Redesigning an antibody against a peptidase S8 pro-domain

A tyrosine sits at the end of a helix on this target, the only one at the antibody's site. It shares that surface with a neighboring leucine, a largely polar second helix and a loop bearing a proline and a phenylalanine. The target is a peptidase S8 pro-domain domain-containing protein from Bursaphelenchus, or possibly one domain of it, and the binder is an antibody Fv. All structures and binding effects here, however plausible, are predictions rather than measurements.

Target sequence: MADQVTLKLKEADDNKAKEVAELYGFEVKGESFMESHYFLHYSNPSLTVEQKQTQLEQLNSDPFVHWAKSTSPKSV

Starting design: VH: EVQLVESGGGLVQPGGSLRLSCAASGFNIILDFFTWVRQAPGKGLEWIGYINGLVDRTYYASWAKSRSTISRDTSKNTVYLQMGSLRAEDMAVYYCARVIFSGGEYHMAWGQGTTVTVSS VL: AIRMTQSPSSFSASTGDRVTITCQASESSNYPASWYQQKPGKAPKLLIYYNDKLESGVPSRFSGSGSGTDFTLTISSLQPEDFATYYCAQNMPFTRSEGVFGGGTKVEIK

Numbering runs sequentially along each chain, not by an antibody scheme. At the start, the heavy-chain loops covered target L23, Y24 and the helix from Q51 to S61. The light-chain loops gathered around target P63 and F64, while light-chain R96 paired with target E19 and D62. Each trial changed the best design so far, called the baseline.

Trial 1. Heavy-chain N52R and L54W with light-chain P32L left predicted affinity about the same. Heavy-chain N52 had hydrogen-bonded to the backbone of target L23, heavy-chain L54 had rested on target Y24, Q55 and Q58, and light-chain P32 had met target P63. The variant could not be placed reliably, so the roles of the larger side chains were unclear. The baseline stayed.

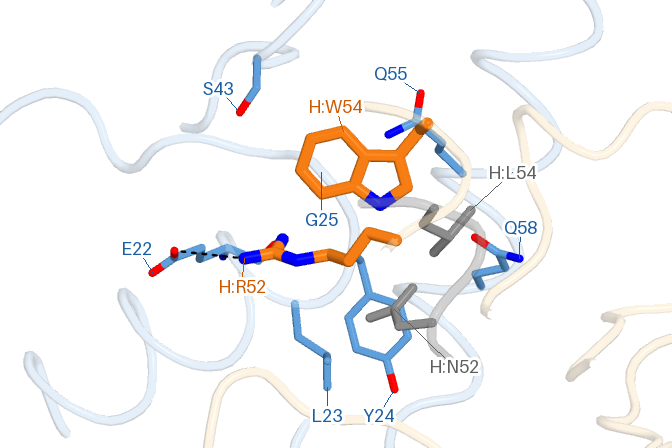
Heavy-chain L54W and N52R near target L23, Y24, Q55 and Q58, with old side chains gray, new ones orange and target residues blue. Here and below, any dashes link polar atoms that lie close in one sampled model; the text goes by what most predictions agree on, which may be fewer bonds.

Trial 2. With heavy-chain D32Y and G103P and light-chain R96S, predicted affinity rose sharply. The glycine's backbone hydrogen bond to target E57 gave way to proline packing against E57 and N60. The serine gave up the arginine's salt bridges but also removed a positive charge near target K16. Heavy-chain position 32 had no lasting contact before or after. Proline may have stiffened CDR-H3, though the whole pose shifted and no replacement could be credited alone. All three entered the baseline.

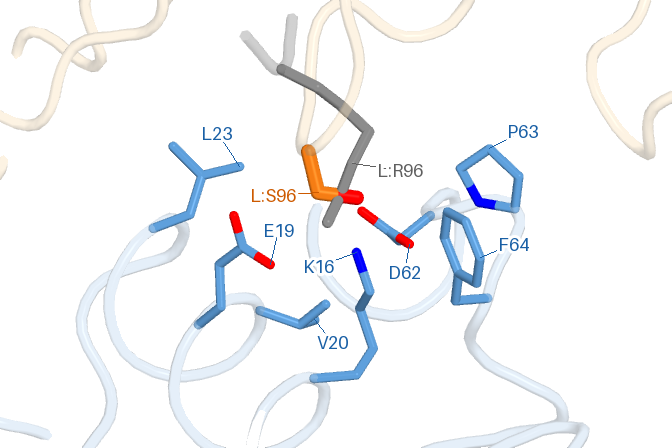
Light-chain R96S beside target K16, E19, L23, D62 and F64.

Trial 3. Heavy-chain F101H and light-chain Y31W made the design far less likely to bind, by the model. The phenylalanine had lain against target Y24, Q58 and S61, and the tyrosine against target P63. Smaller, more polar histidine may have suited its patch poorly, but no dependable pose emerged to confirm this. Neither replacement was kept.

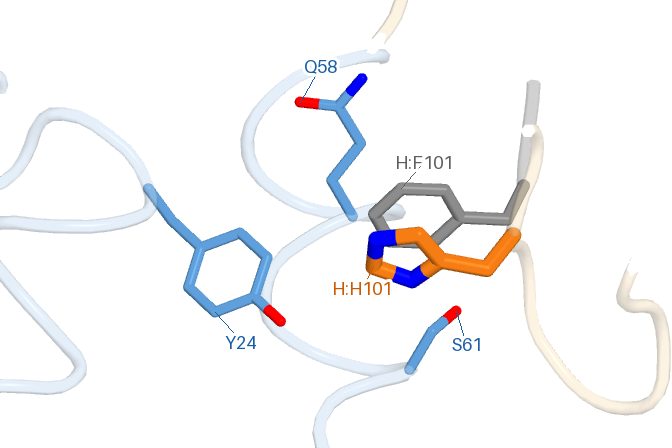
Heavy-chain F101H with target Y24, Q58 and S61.

Trial 4. After heavy-chain V55I and light-chain T95I, predicted affinity was lower. Heavy-chain I55 met target G25 as valine had, and light-chain I95 pressed on target L23 and Y24, which threonine had only grazed. Elsewhere, heavy-chain P103 lost target N60. The added hydrophobic contact may have cost some fit in CDR-H3, and the pair was dropped.

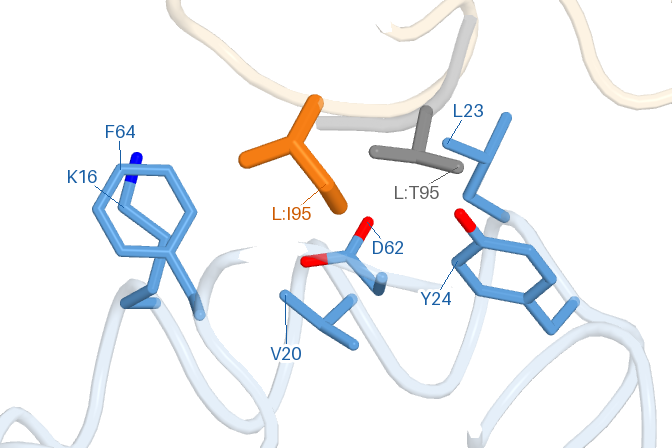
Light-chain T95I near target L23 and Y24, with the old binder overlaid on the new pose.

Trial 5. Heavy-chain Y50E and light-chain P93S were expected to hurt badly. The tyrosine had made no consistent target contact, and the proline had only brushed target Y24, so direct contacts did not explain the loss. Either might have supported the shape of the binding loops. The variant's placement was uncertain, and the baseline held.

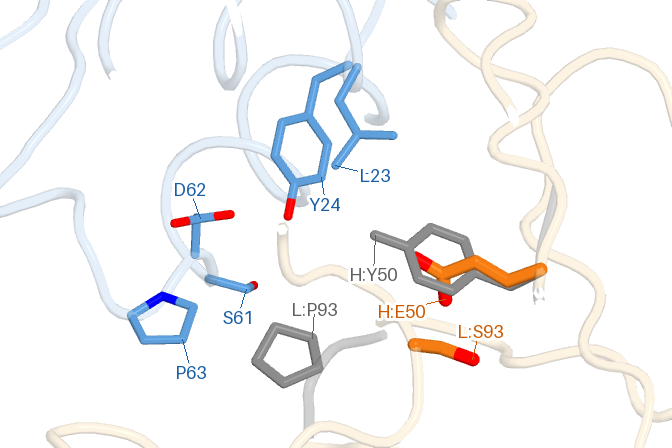
Light-chain P93S and heavy-chain Y50E near target L23, Y24 and P63, with the variant overlaid on the earlier pose.

Trial 6. Heavy-chain N52H and P103F lowered predicted affinity. Histidine hydrogen-bonded to target Q58 instead of the L23 backbone. Phenylalanine kept the contact with target E57, lost N60 and formed a backbone hydrogen bond to S61. Heavy-chain F33 also let go of target Q58. The new bonds apparently did not repay what was lost, and both replacements were discarded.

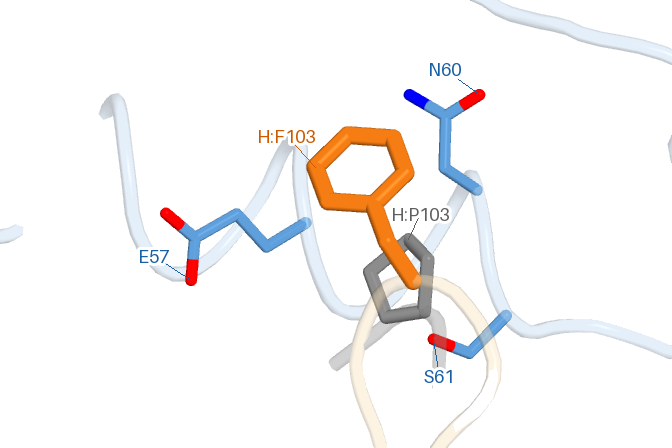
Heavy-chain P103F beside target E57, N60 and S61.

Trial 7. When heavy-chain F33I and L54Q were combined with light-chain Y31W, predicted affinity fell steeply. Heavy-chain F33 had spanned target L23, Y24 and Q58, heavy-chain L54 had touched target L47 and Q55, and light-chain Y31 had met target P63. Losing a ring and making a nonpolar contact polar could both have weakened packing, although there was no trustworthy pose to inspect. Nothing was carried forward.

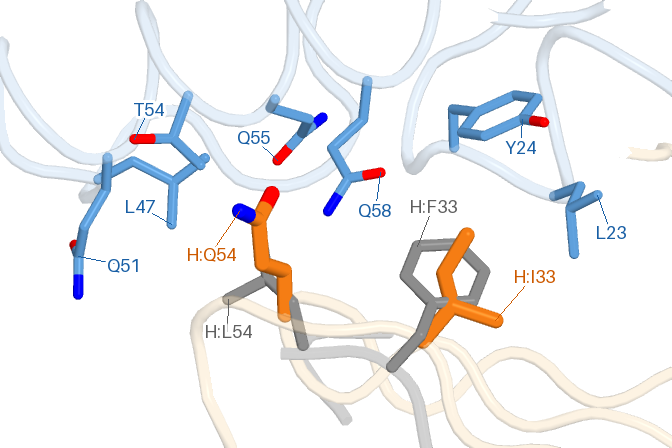
Heavy-chain L54Q and F33I among target L23, Y24, L47, Q55 and Q58.

Trial 8. Heavy-chain F101L with light-chain T95S and S96R made little difference to predicted affinity. Leucine only skimmed target Y24, Q58 and S61, where phenylalanine had packed. Light-chain S95 turned a marginal position into one that touched target V20 and hydrogen-bonded to D62, while the restored arginine scarcely reached target E19. Gains and losses may have cancelled, and the baseline was retained.

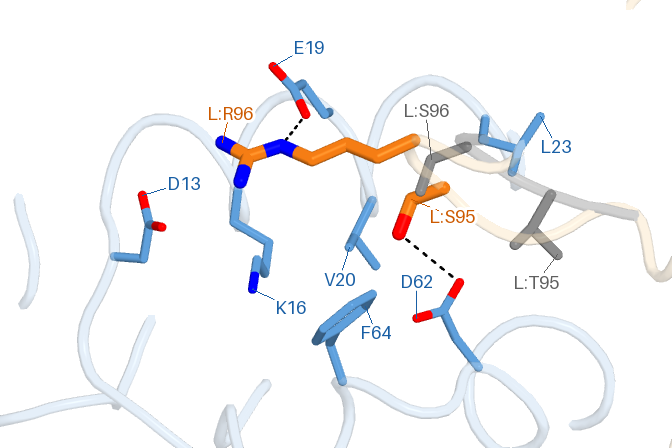
Light-chain T95S and S96R near target E19, V20 and D62, with the old binder overlaid on the new pose.

Trial 9. With heavy-chain F33Y and P103G and light-chain S96T, predicted affinity was much lower. Tyrosine exchanged packing on target L23 for a hydrogen bond to its backbone, and threonine gained contact with the same leucine. Glycine, however, kept only a faint touch on target E57. Heavy-chain F101 lost target Y24, and heavy-chain S102 lost its backbone bond to target S61, suggesting a loosened CDR-H3. The set was rejected.

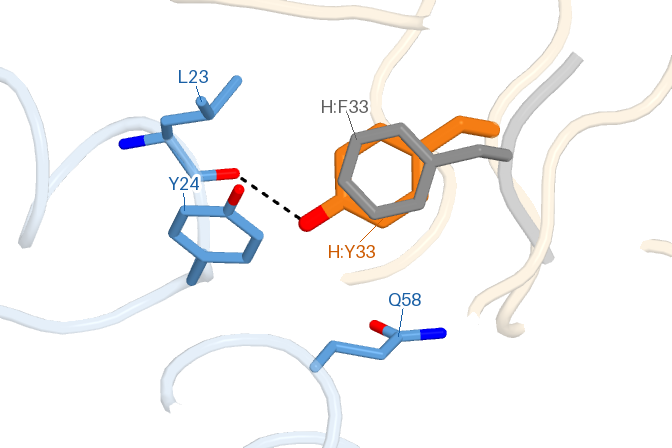
Heavy-chain F33Y with target L23, Y24 and Q58.

Trial 10. Heavy-chain I30T, F33E and P103S were expected to hurt. Threonine lost a glancing contact with target Q51. Glutamate retained target Q58 but left L23 and Y24, plausibly because a carboxylate covers nonpolar side chains poorly. Serine hardly reached target E57, and heavy-chain F101 came away from target Y24 and Q58. The baseline stood.

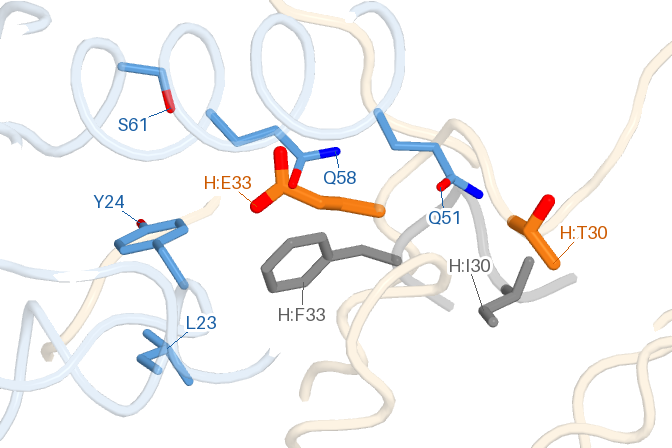
Heavy-chain F33E and I30T near target L23, Y24, Q51 and Q58.

Trial 11. Heavy-chain L31S and S102Q with light-chain P93L sent predicted affinity far down. The original leucine had rested on target Q51, the serine's backbone had bonded to target S61, and the proline had grazed target Y24. Glutamine could in principle make the same backbone bond, so lost packing or altered loop shape seemed possible causes. The pose remained unresolved, and the replacements were left behind.

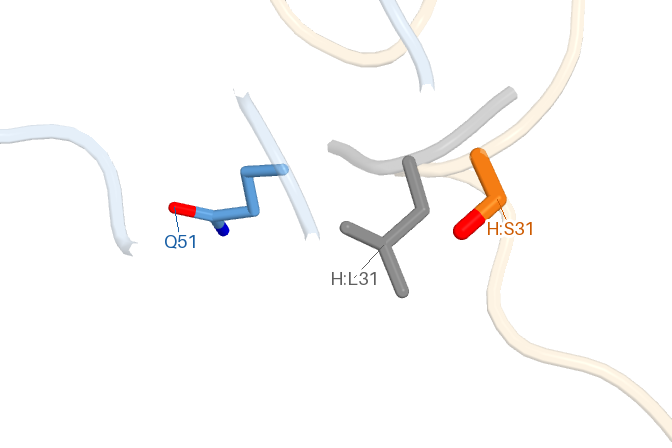
Heavy-chain L31S beside target Q51.

Trial 12. Heavy-chain Y59F and P103E with light-chain Y31K made binding less likely, by the model. Neither ring at heavy-chain position 59 held a stable contact. Glutamate lost proline's packing and just brushed target E57, another acid, while lysine abandoned target P63. Heavy-chain F101 and S102 lost contacts too, again suggesting an unsettled CDR-H3. The baseline did not change.

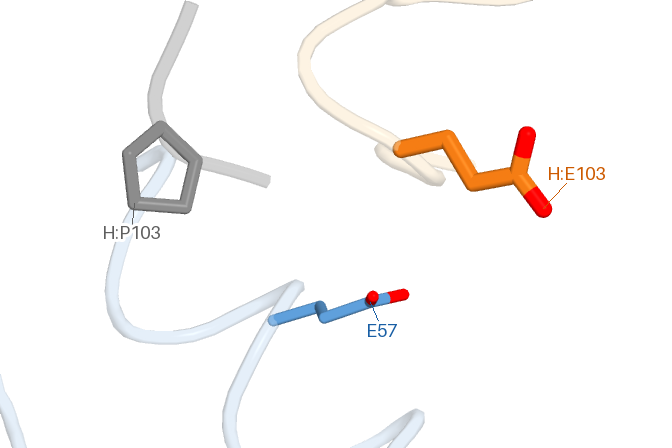
Heavy-chain P103E near target E57, with the old binder overlaid on the new pose.

Trial 13. After heavy-chain R57L and light-chain N30F, predicted affinity was essentially unchanged. Leucine largely gave up the arginine's contact with target E22. Phenylalanine spread across target K10, E11, P63 and F64, where asparagine had only skirted P63. The two effects may have offset each other, or both may have been small. Neither replacement was adopted.

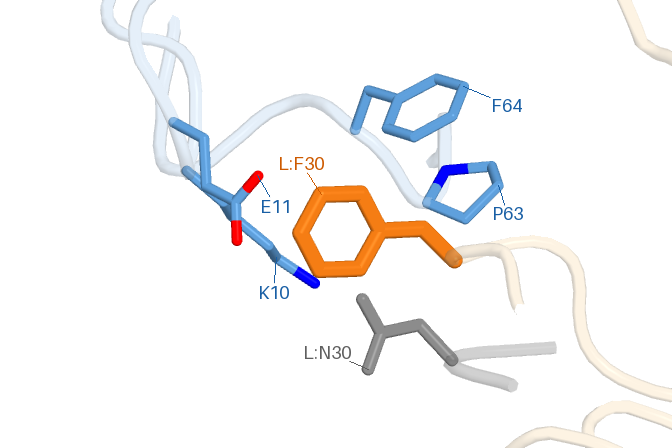
Light-chain N30F with target K10, E11, P63 and F64.

Trial 14. Heavy-chain G104K and E105F with light-chain S96R were expected to help. Unlike the serine, arginine lay against target L23 and formed a salt bridge with D62, despite the nearby positive charge of target K16. Light-chain F94 also gained target S61. The heavy-chain positions made no sustained contact before or after, but may have altered loop shape or improved the charge match with this acidic site. All three joined the baseline, with their separate effects unknown.

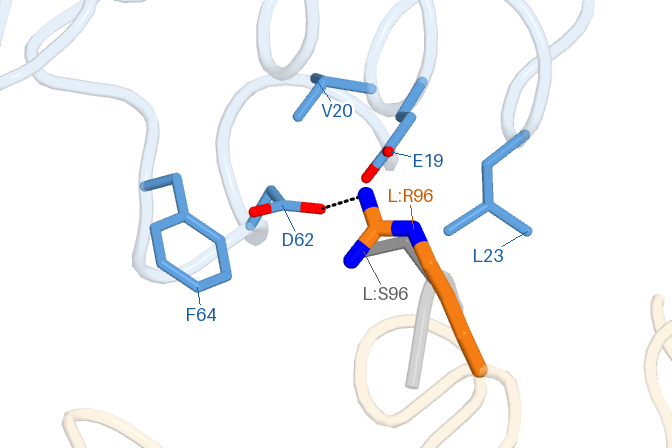
Light-chain S96R near target E19, L23 and D62, with the old binder overlaid on the new pose.

Trial 15. With heavy-chain F34M, V55I and P103E, predicted affinity fell a long way. Heavy-chain position 34 stayed off the target, and isoleucine preserved the contact with target G25. Glutamate lost proline's hold on target E57 and N60, perhaps through charge repulsion or a freer backbone. The pose shifted, parting heavy-chain F33 from target L23, and the variant was set aside.

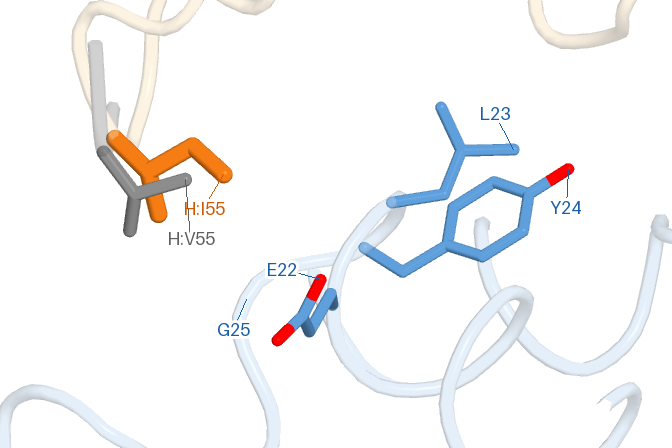
Heavy-chain V55I beside target E22, L23, Y24 and G25.

Trial 16. Heavy-chain I100S and light-chain N30S raised predicted affinity. Heavy-chain position 100 had no persistent target contact with either side chain, and light-chain position 30 still only grazed target P63. The contacts did not explain the gain, though an indirect effect on loop shape was possible. Both replacements became part of the baseline.

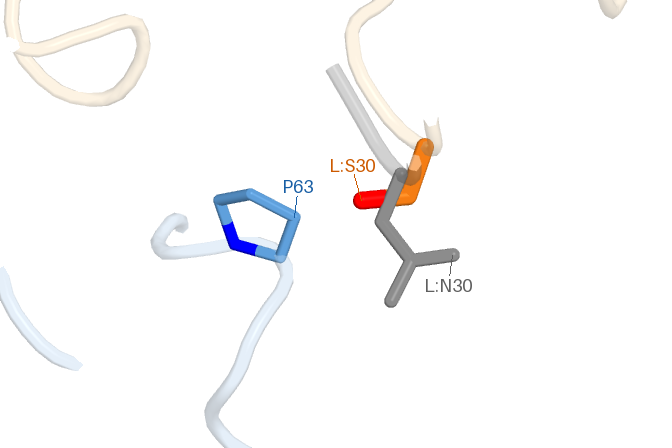
Light-chain N30S beside target P63.

Trial 17. Heavy-chain F101H and light-chain F94T left the design much less likely to bind, by the model. The heavy-chain ring had covered target Y24, Q58 and S61, and the light-chain ring target S61, D62 and P63. Replacing both probably removed packing from adjoining patches, but the variant could not be positioned with confidence. The baseline was kept.

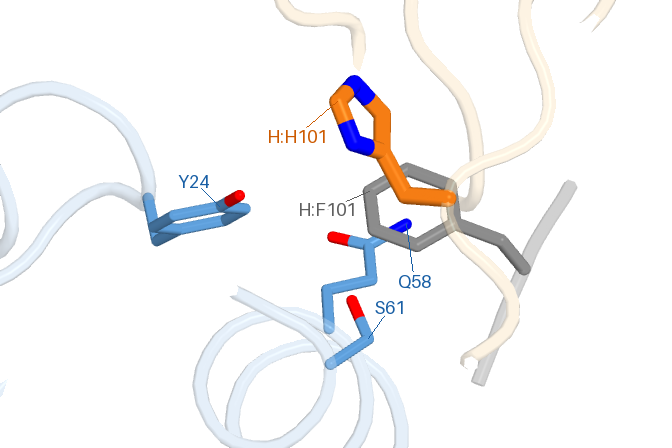
Heavy-chain F101H near target Y24, Q58 and S61.

Trial 18. With heavy-chain F101H and light-chain T95R, predicted affinity was far lower. Histidine kept target Q58 but lost Y24 and S61. Arginine, replacing a threonine with no regular contact, reached target L23 and F64 and formed a salt bridge with D62, though close to positive K16. The pose moved and heavy-chain S102 lost its bond to target S61, so the new contacts may have come at the expense of established ones. Both replacements were dropped.

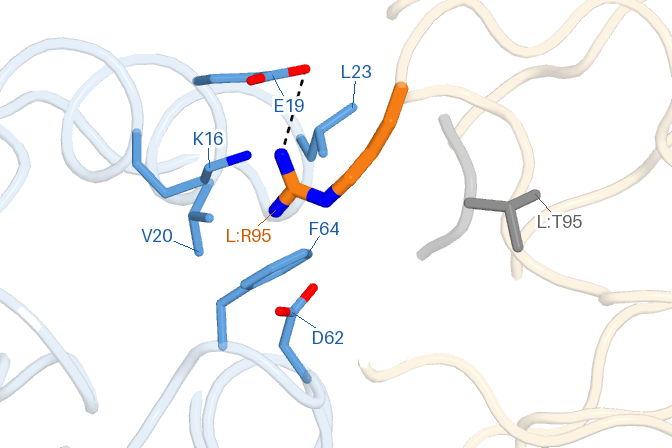
Light-chain T95R near target K16, L23, D62 and F64, with the old binder overlaid on the new pose.

The best design overall came from trial 16. It carried heavy-chain D32Y, I100S, G103P, G104K and E105F and light-chain N30S, with light-chain R96 removed and later restored. Its predicted affinity was far higher than the starting design's, and its interface was modelled with confidence.

Final design: VH: EVQLVESGGGLVQPGGSLRLSCAASGFNIILYFFTWVRQAPGKGLEWIGYINGLVDRTYYASWAKSRSTISRDTSKNTVYLQMGSLRAEDMAVYYCARVSFSPKFYHMAWGQGTTVTVSS VL: AIRMTQSPSSFSASTGDRVTITCQASESSSYPASWYQQKPGKAPKLLIYYNDKLESGVPSRFSGSGSGTDFTLTISSLQPEDFATYYCAQNMPFTRSEGVFGGGTKVEIK

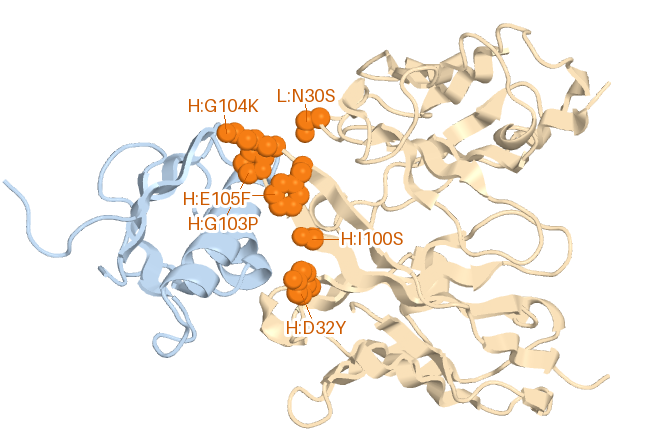
The whole final complex, with the target pale blue, the binder pale orange and side chains that differ from the start as orange spheres.

For this target, the predictions favor nonpolar rings over Y24 and Q58, supplied by heavy-chain F33 and F101. They also favor proline at heavy-chain position 103, against target E57 and N60, beside the backbone bond from heavy-chain S102 to target S61. Every trial that replaced this proline or heavy-chain F33 fared worse, though always alongside other replacements.

Around that core, the favored model places heavy-chain leucines 31 and 54 on target Q51, L47 and Q55, and hydrogen-bonds heavy-chain N52 to the target L23 backbone and heavy-chain Y59 to target E19. Aromatic light-chain Y31 and F94 cover target P63. Light-chain R96 pairs with target E19 and D62, although serine was also tolerated there.

The predictions argue against histidine at heavy-chain 101, acids at heavy-chain 33 or 103, and disturbing light-chain Y31 or P93. They give little reason to add contacts at the edge if doing so pulls CDR-H3 away from the target's helix.